Q: The target is UPF0235 protein DEP26_05345 from the Parcubacteria group.

Target sequence: MILTLFVKPNARENAILEWVDKDTLKVSVKATPEKGKANKELIQFLSNEWNIPKSAIVITRGITAKIKQLTISNEYQKQLKQKHPS

Starting nanobody sequence: QVQLVESGGGLVQAGGSLRLSCAASGSLSGVDVMGWYRQAPGKQRELVAAILSDGQTYYADSVKGRFTISRDNAKNTVYLQMNSLKPGDTAVYYCNLSLYSGSTYRSYWGQGTQVTVSS

Co-folded model of the target and the binder:
Amino acid sequence: MILTLFVKPNARENAILEWVDKDTLKVSVKATPEKGKANKELIQFLSNEWNIPKSAIVITRGITAKIKQLTISNEYQKQLKQKHPS
Amino acid sequence: QVQLVESGGGLVQAGGSLRLSCAASGSLSGVDVMGWYRQAPGKQRELVAAILSDGQTYYADSVKGRFTISRDNAKNTVYLQMNSLKPGDTAVYYCNLSLYSGSTYRSYWGQGTQVTVSS
């Protein structure tokens, strides 16, 4: 499962702001855009939000960019679809 | 409040070009993301291209090298230049804009413009 994220760093809160379509979301994180900090906080936040292990969430494109692609392990796709209204 | 109006759609032969425009009215201070989405008959809406306030761009793999997103801040308008059009590009194209007013997130959609590519 591949997701496209628009990430807003330096936000007041970690939040899923909007599911723009089934594969695209806008997310805010509190961390600064310093290398690795925003990414680590993003992964931790989504792991908790979706109740999946951090290892199931891999940034496959845009490691240093605000526009990222995440790959979610296929074994959690059904669980994730139940949390995201289609 | 922000309103978005798409234009520039129409009927075009395969291999042709169209330029879509999305004109925004209202205050655009705090704009974060502007993007183009499309929905073909019987399909779910999908992201085509986006541009961030820092100029960073994104393109879906199906349109890379053929489509170019840009904006004109003086006109509060975002554009999608669509070249080498294919029948598979036929869809209603929607503009989306998100912004922050302070810490408050807001998102807006246009009503869409039809693009039809004939073989």

A: All structures and binding outcomes here are computed predictions, not experimental findings.

Q: The first variant changes binder tyrosine 58 to phenylalanine, leucine 99 to asparagine and tyrosine 100 to phenylalanine. In CDR2, Tyr58 touches target Thr4 and Ile67; in CDR3, Leu99 has no steady partner and Tyr100 touches target Lys8 and Leu17. Does the binder stick better?

A: Yes, predicted binding improves, and this becomes the running best. Both phenylalanines keep the old contacts, Phe58 adds target Gln69, and Asn99 stays unengaged. Binder Val33 gains target Lys26, while binder Leu52 leaves target Phe6. The hydroxyls seem dispensable, but no single substitution can take the credit.

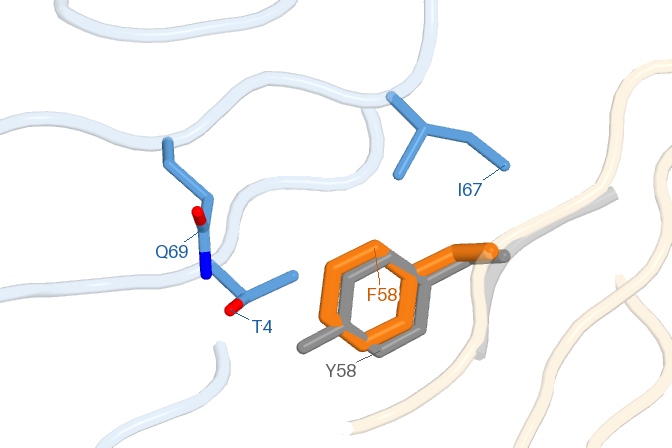
Tyrosine 58 to phenylalanine beside target Thr4, Ile67 and Gln69, with the old side chain gray, the new one orange and target residues blue. Throughout, dashed lines are the polar contacts of just the one model drawn; a bond that most other predictions lack is treated as absent in the text.

Q: Binder Asp54 in CDR2 forms a salt bridge with target Lys66. Does changing aspartate 54 to arginine help or harm?

A: It harms predicted binding greatly. Arg54 finds no lasting partner, and binder Val33 loses target Lys26, though binder Gln56 gains target Thr64. The likely cost is replacing an attraction to lysine with a like charge.

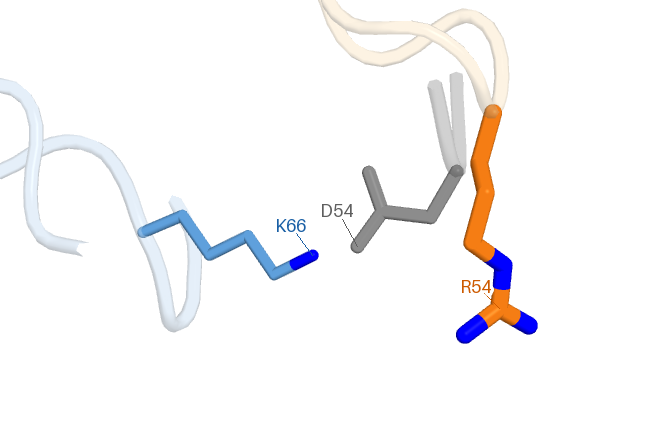
Aspartate 54 to arginine, with target Lys66.

Q: Binder Leu52 in CDR2 rests against target Lys66 and Ile67. Is the leucine 52 to tyrosine variant stronger or weaker than the running best?

A: Weaker, in the prediction. Tyr52 keeps both contacts, adds target Phe6 and hydrogen-bonds to the backbone of target Val7, so the contacts do not explain the decline.

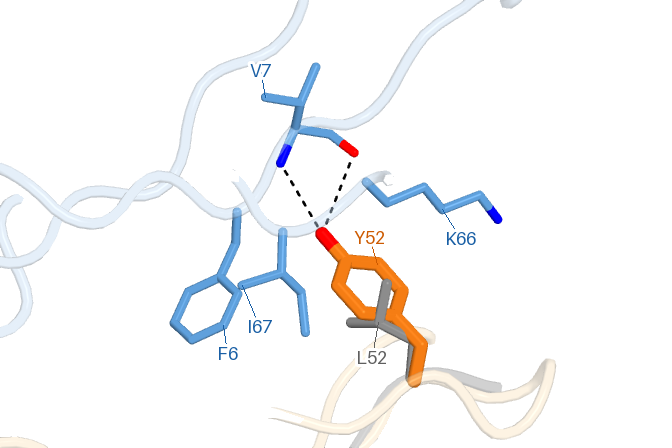
Leucine 52 to tyrosine, with target Phe6, Val7, Lys66 and Ile67.

Q: Binder Phe58 lies against target Thr4, Ile67 and Gln69. Does phenylalanine 58 to asparagine do anything to binding?

A: Yes, it weakens modelled binding. Asn58 retains only target Ile67, and binder Asp54 loses its salt bridge to target Lys66. A small polar side chain probably cannot cover this strand surface as the ring does.

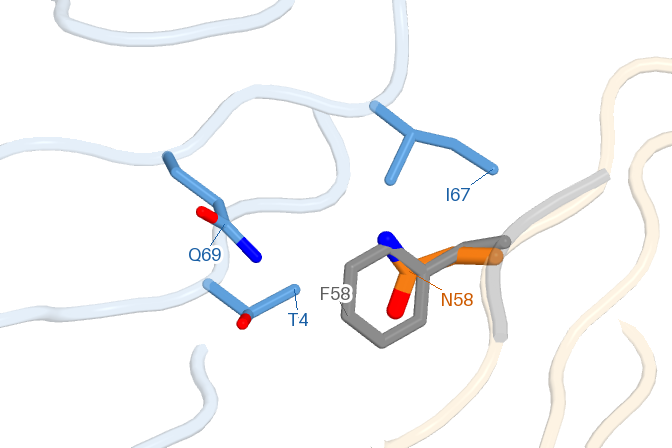
Phenylalanine 58 to asparagine, with target Thr4, Ile67 and Gln69.

Q: Binder Ser107 in CDR3 hydrogen-bonds to target Glu18. In what direction, if any, would serine 107 to leucine move binding?

A: Upward, by prediction, making this the running best. Leu107 lies against target Glu18 and Val20. Salt bridges appear from binder Asp32 to target Lys26 and from binder Arg45 to target Asp21. Meanwhile, binder Tyr37 and Arg45 let go of target Val20, and binder Val33 of target Lys26. The nonpolar contact and new charge pairs plausibly outweigh the lost hydrogen bonds and packing.

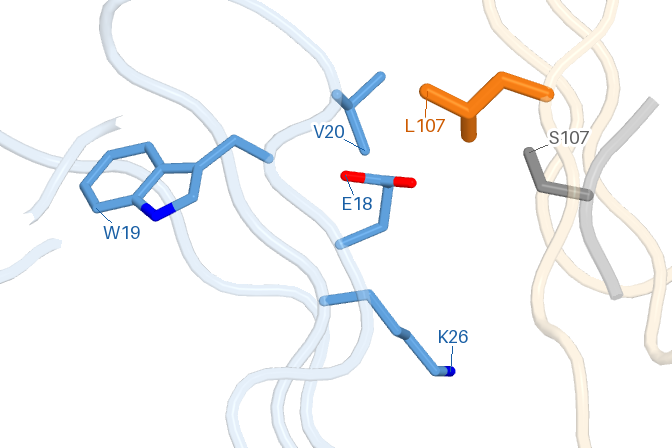
Serine 107 to leucine, with target Glu18, Trp19, Val20 and Lys26.

Q: Binder Tyr105 in CDR3 touches target Leu17, Glu18 and Lys26. Does tyrosine 105 to asparagine improve binding?

A: No, predicted binding is far worse. Asn105 only grazes target Glu18. Binder Asp32 loses its salt bridge and binder Tyr37 loses target Asp21, though contacts with target Phe6 and Lys26 appear elsewhere. The large ring seems to support this side of the interface.

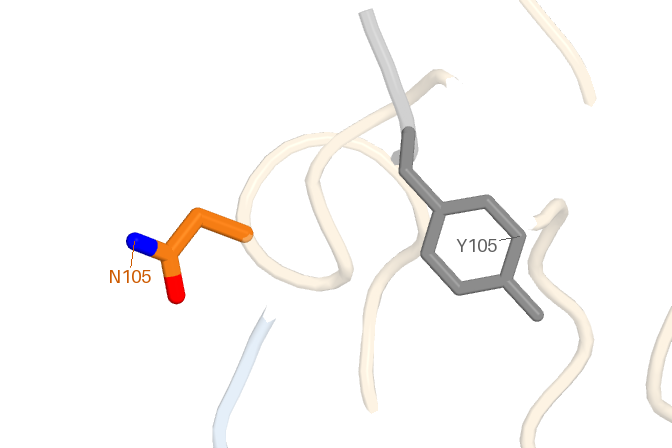
Tyrosine 105 to asparagine, with the old binder laid onto the new pose and no target residue near enough to draw.

Q: Binder Gln56 in CDR2 touches target Ala65, Lys66 and Ile67, hydrogen-bonding to the backbone of the latter two. Binder Phe58 now meets target Arg61, Ile67 and Gln69, and binder Phe100 meets target Leu17. Together, do glutamine 56 to glutamate, phenylalanine 58 to histidine and phenylalanine 100 to tyrosine help or harm?

A: They harm computed binding severely. No reliable bound arrangement emerges, so contacts cannot show which substitution is responsible.

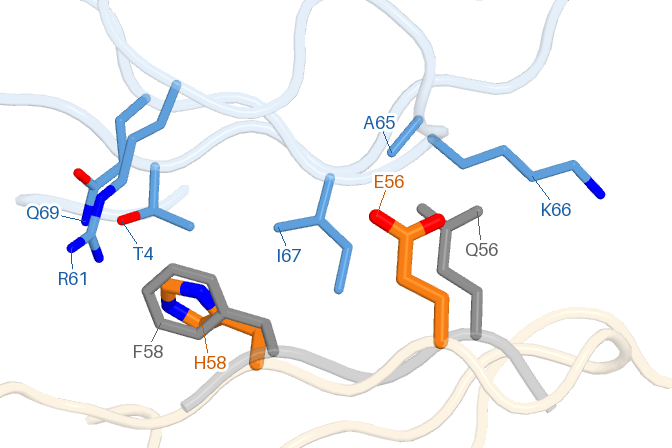
Phenylalanine 58 to histidine and glutamine 56 to glutamate, with target Thr4, Arg61, Ala65, Lys66, Ile67 and Gln69.

Q: Binder Asp32 in CDR1 pairs with target Lys26. Is the aspartate 32 to asparagine variant stronger or weaker?

A: Much weaker, as modelled, and the binder cannot be placed with confidence. Asparagine has a similar size but no charge, which suggests that the salt bridge matters.

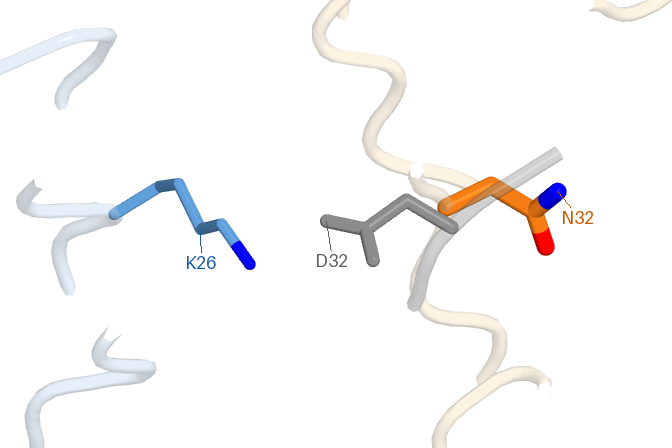
Aspartate 32 to asparagine, laid onto the earlier pose beside target Lys26.

Q: Binder Asp32 and Asp54 pair with target Lys26 and Lys66, while binder Tyr59 in CDR2 makes a backbone hydrogen bond to target Arg61. Does combining aspartate 32 to asparagine, aspartate 54 to lysine and tyrosine 59 to tryptophan affect binding?

A: Yes, it sharply weakens predicted binding and leaves the pose uncertain. Removing both acids is a likely cause, given the single substitutions at those positions. The tryptophan's effect cannot be separated.

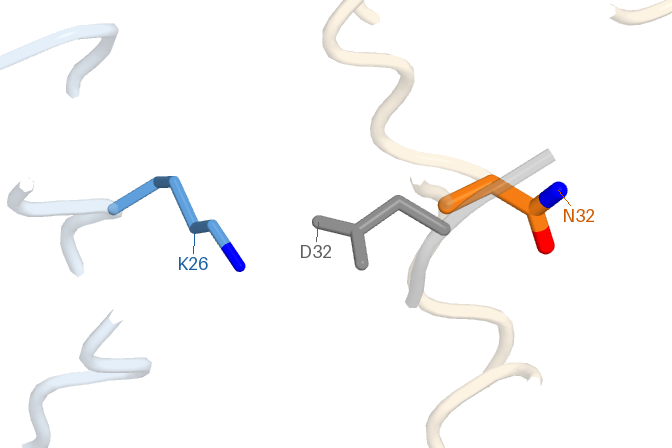
Aspartate 32 to asparagine in the combined variant, laid onto the earlier pose beside target Lys26.

Q: Binder Val33 in CDR1 sits against target Phe6. Which way would valine 33 to isoleucine move binding?

A: Far downward in the prediction, with no dependable pose. There may be no room for an extra carbon, but no contacts are available to confirm that.

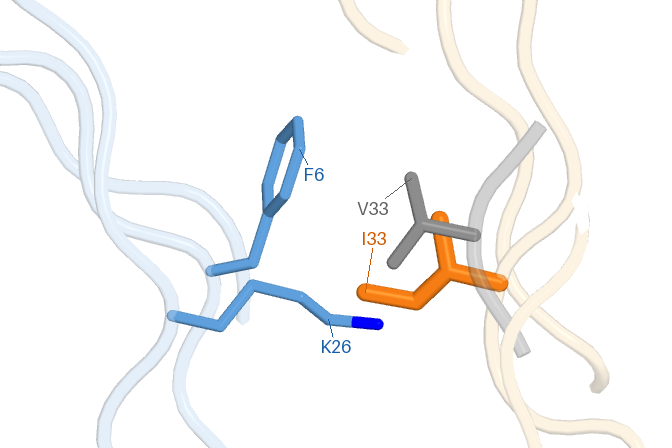
Valine 33 to isoleucine, with target Phe6 and Lys26.

Q: Binder Leu52 and Gln56 both contact target Lys66 and Ile67, and binder Leu107 contacts target Glu18 and Val20. Do leucine 52 to valine, glutamine 56 to phenylalanine and leucine 107 to tryptophan make the binder stick better?

A: No, binding is expected to be far worse, and the complex is unresolved. Two bulky rings might crowd the interface, though no substitution is isolated here.

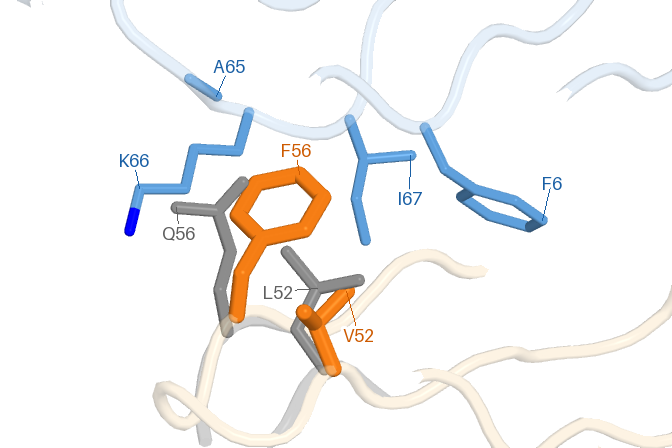
Glutamine 56 to phenylalanine and leucine 52 to valine, laid onto the earlier pose with target Phe6, Ala65, Lys66 and Ile67.

Q: Binder Val33 touches target Phe6, binder Gln56 target Ala65 through Ile67, and binder Leu107 target Glu18 and Val20. Do valine 33 to serine, glutamine 56 to arginine and leucine 107 to threonine help or harm?

A: They harm predicted binding badly, leaving no trustworthy pose. Reduced nonpolar surface and a positive charge near target Lys66 could each contribute.

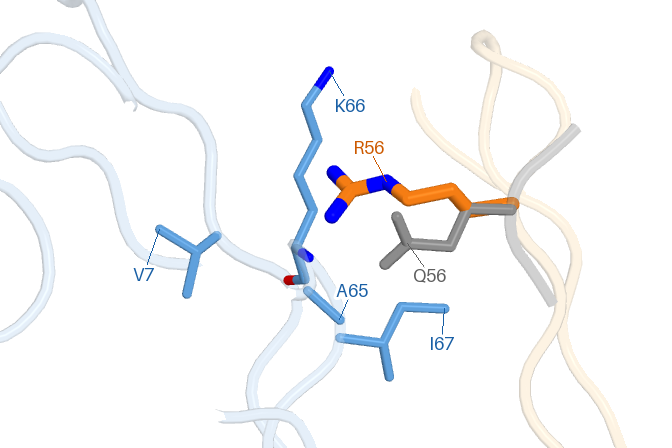
Glutamine 56 to arginine, laid onto the earlier pose with target Val7, Ala65, Lys66 and Ile67.

Q: Binder Gln56 lies along target Ala65, Lys66 and Ile67, bonding to the backbone there. Is a variant with only glutamine 56 to glutamate stronger or weaker?

A: Stronger, by prediction, and it becomes the running best. Glu56 keeps the same contacts and hydrogen bonds, so the gain may come from negative charge near target Lys66. The earlier loss with this glutamate therefore probably involves the accompanying His58, Tyr100 or both.

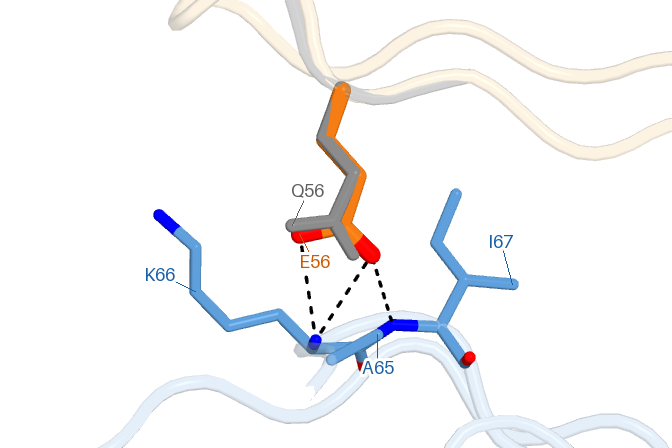
Glutamine 56 to glutamate, with target Ala65, Lys66 and Ile67.

Q: Binder Leu107 rests on target Glu18 and Val20. Does leucine 107 to phenylalanine do anything to binding?

A: Yes, it greatly weakens computed binding, and no convincing complex forms. The site may accommodate a branched aliphatic side chain more readily than a larger, rigid ring.

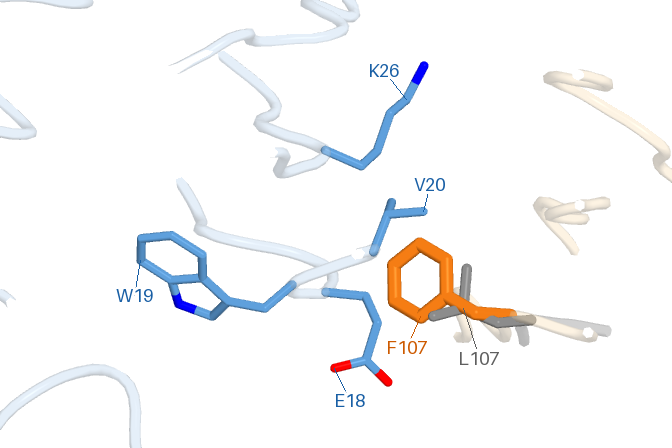
Leucine 107 to phenylalanine, laid onto the earlier pose with target Glu18, Trp19, Val20 and Lys26.

Q: Binder Phe58 now contacts target Thr4, Arg61, Ile67 and Gln69. In what direction would phenylalanine 58 to threonine move binding?

A: Steeply downward, as modelled. Thr58 reaches only target Ile67. As with asparagine, the smaller side chain apparently leaves too much of this patch uncovered.

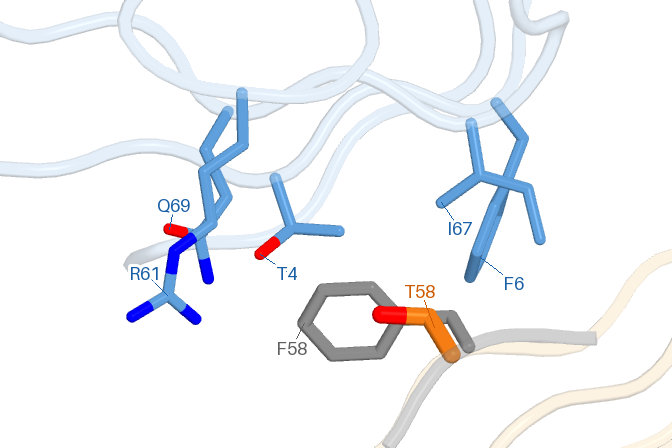
Phenylalanine 58 to threonine, with target Thr4, Phe6, Arg61, Ile67 and Gln69.

Q: Binder Phe58 covers that same patch, binder Leu52 meets target Lys66 and Ile67, and binder Phe100 meets target Leu17. Do leucine 52 to tyrosine, phenylalanine 58 to tyrosine and phenylalanine 100 to tryptophan improve binding?

A: No, predicted binding is much worse, and the binder's placement is unclear. Tyr52 is already unfavorable alone, and added bulk at the other positions may compound that.

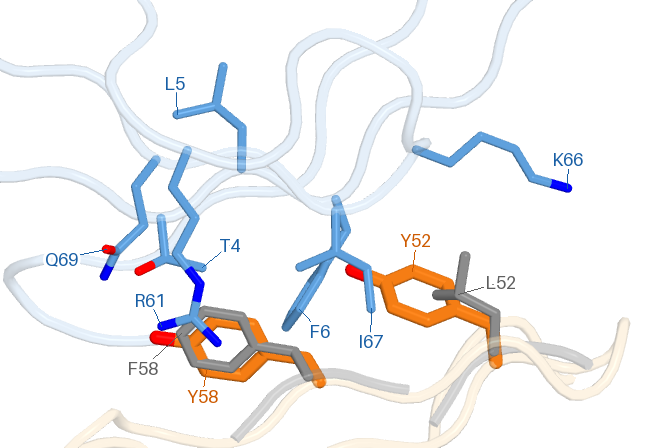
Phenylalanine 58 to tyrosine and leucine 52 to tyrosine, laid onto the earlier pose with target residues including Thr4, Phe6, Lys66 and Ile67.

Q: Binder Tyr105 still lies against target Leu17, Glu18 and Lys26. Does tyrosine 105 to glutamine help or harm?

A: It harms modelled binding greatly. Gln105 holds no steady contact and the pose shifts, separating binder Asp32 from target Lys26 and binder Tyr37 from target Asp21. Asparagine brings the same two losses, suggesting that the ring helps seat the binder.

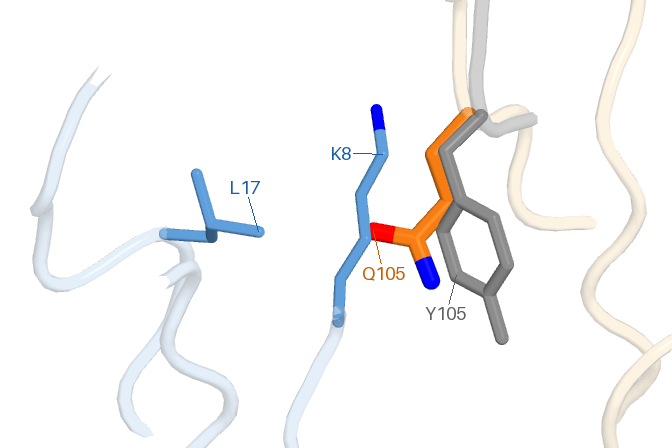
Tyrosine 105 to glutamine, with the old binder laid onto the new pose beside target Lys8 and Leu17.

Q: Which design is best overall?

A: The one carrying binder Glu56, Phe58, Asn99, Phe100 and Leu107. It is predicted to bind far better than the start, with a confidently modelled interface.

Final sequence: QVQLVESGGGLVQAGGSLRLSCAASGSLSGVDVMGWYRQAPGKQRELVAAILSDGETFYADSVKGRFTISRDNAKNTVYLQMNSLKPGDTAVYYCNLSNFSGSTYRLYWGQGTQVTVSS

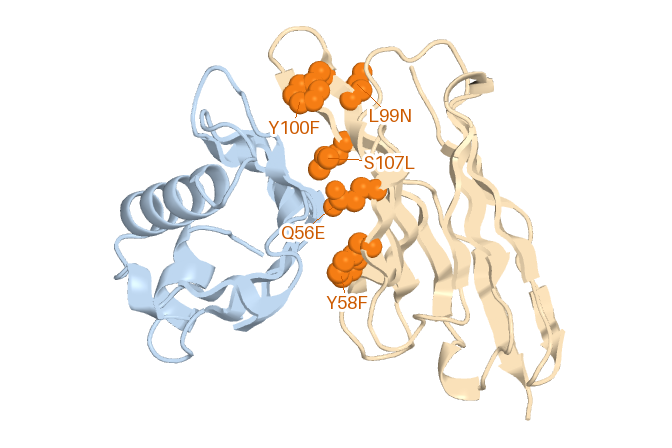
The whole final complex, with the target pale blue, the binder pale orange and side chains that differ from the start as orange spheres.

Q: What does this target want from a binder?

A: The predictions favor acids facing its lysines: binder Asp32 at target Lys26, and binder Asp54 and Glu56 near target Lys66. They also favor rings across its strands, with binder Phe58 over target Thr4, Arg61, Ile67 and Gln69, and binder Tyr105 over target Leu17, Glu18 and Lys26. Aliphatic side chains suit the other sites: binder Val33 at target Phe6, binder Leu52 at target Lys66 and Ile67, and binder Leu107 at target Glu18 and Val20. Binder Asn99 and Phe100 are retained, but their individual value is unknown.

On the binder, the predictions argue against neutralizing position 32, reversing the charge at 54, placing small polar residues at 58 or 105, enlarging 33 to isoleucine, and putting aromatic rings at 52 or 107.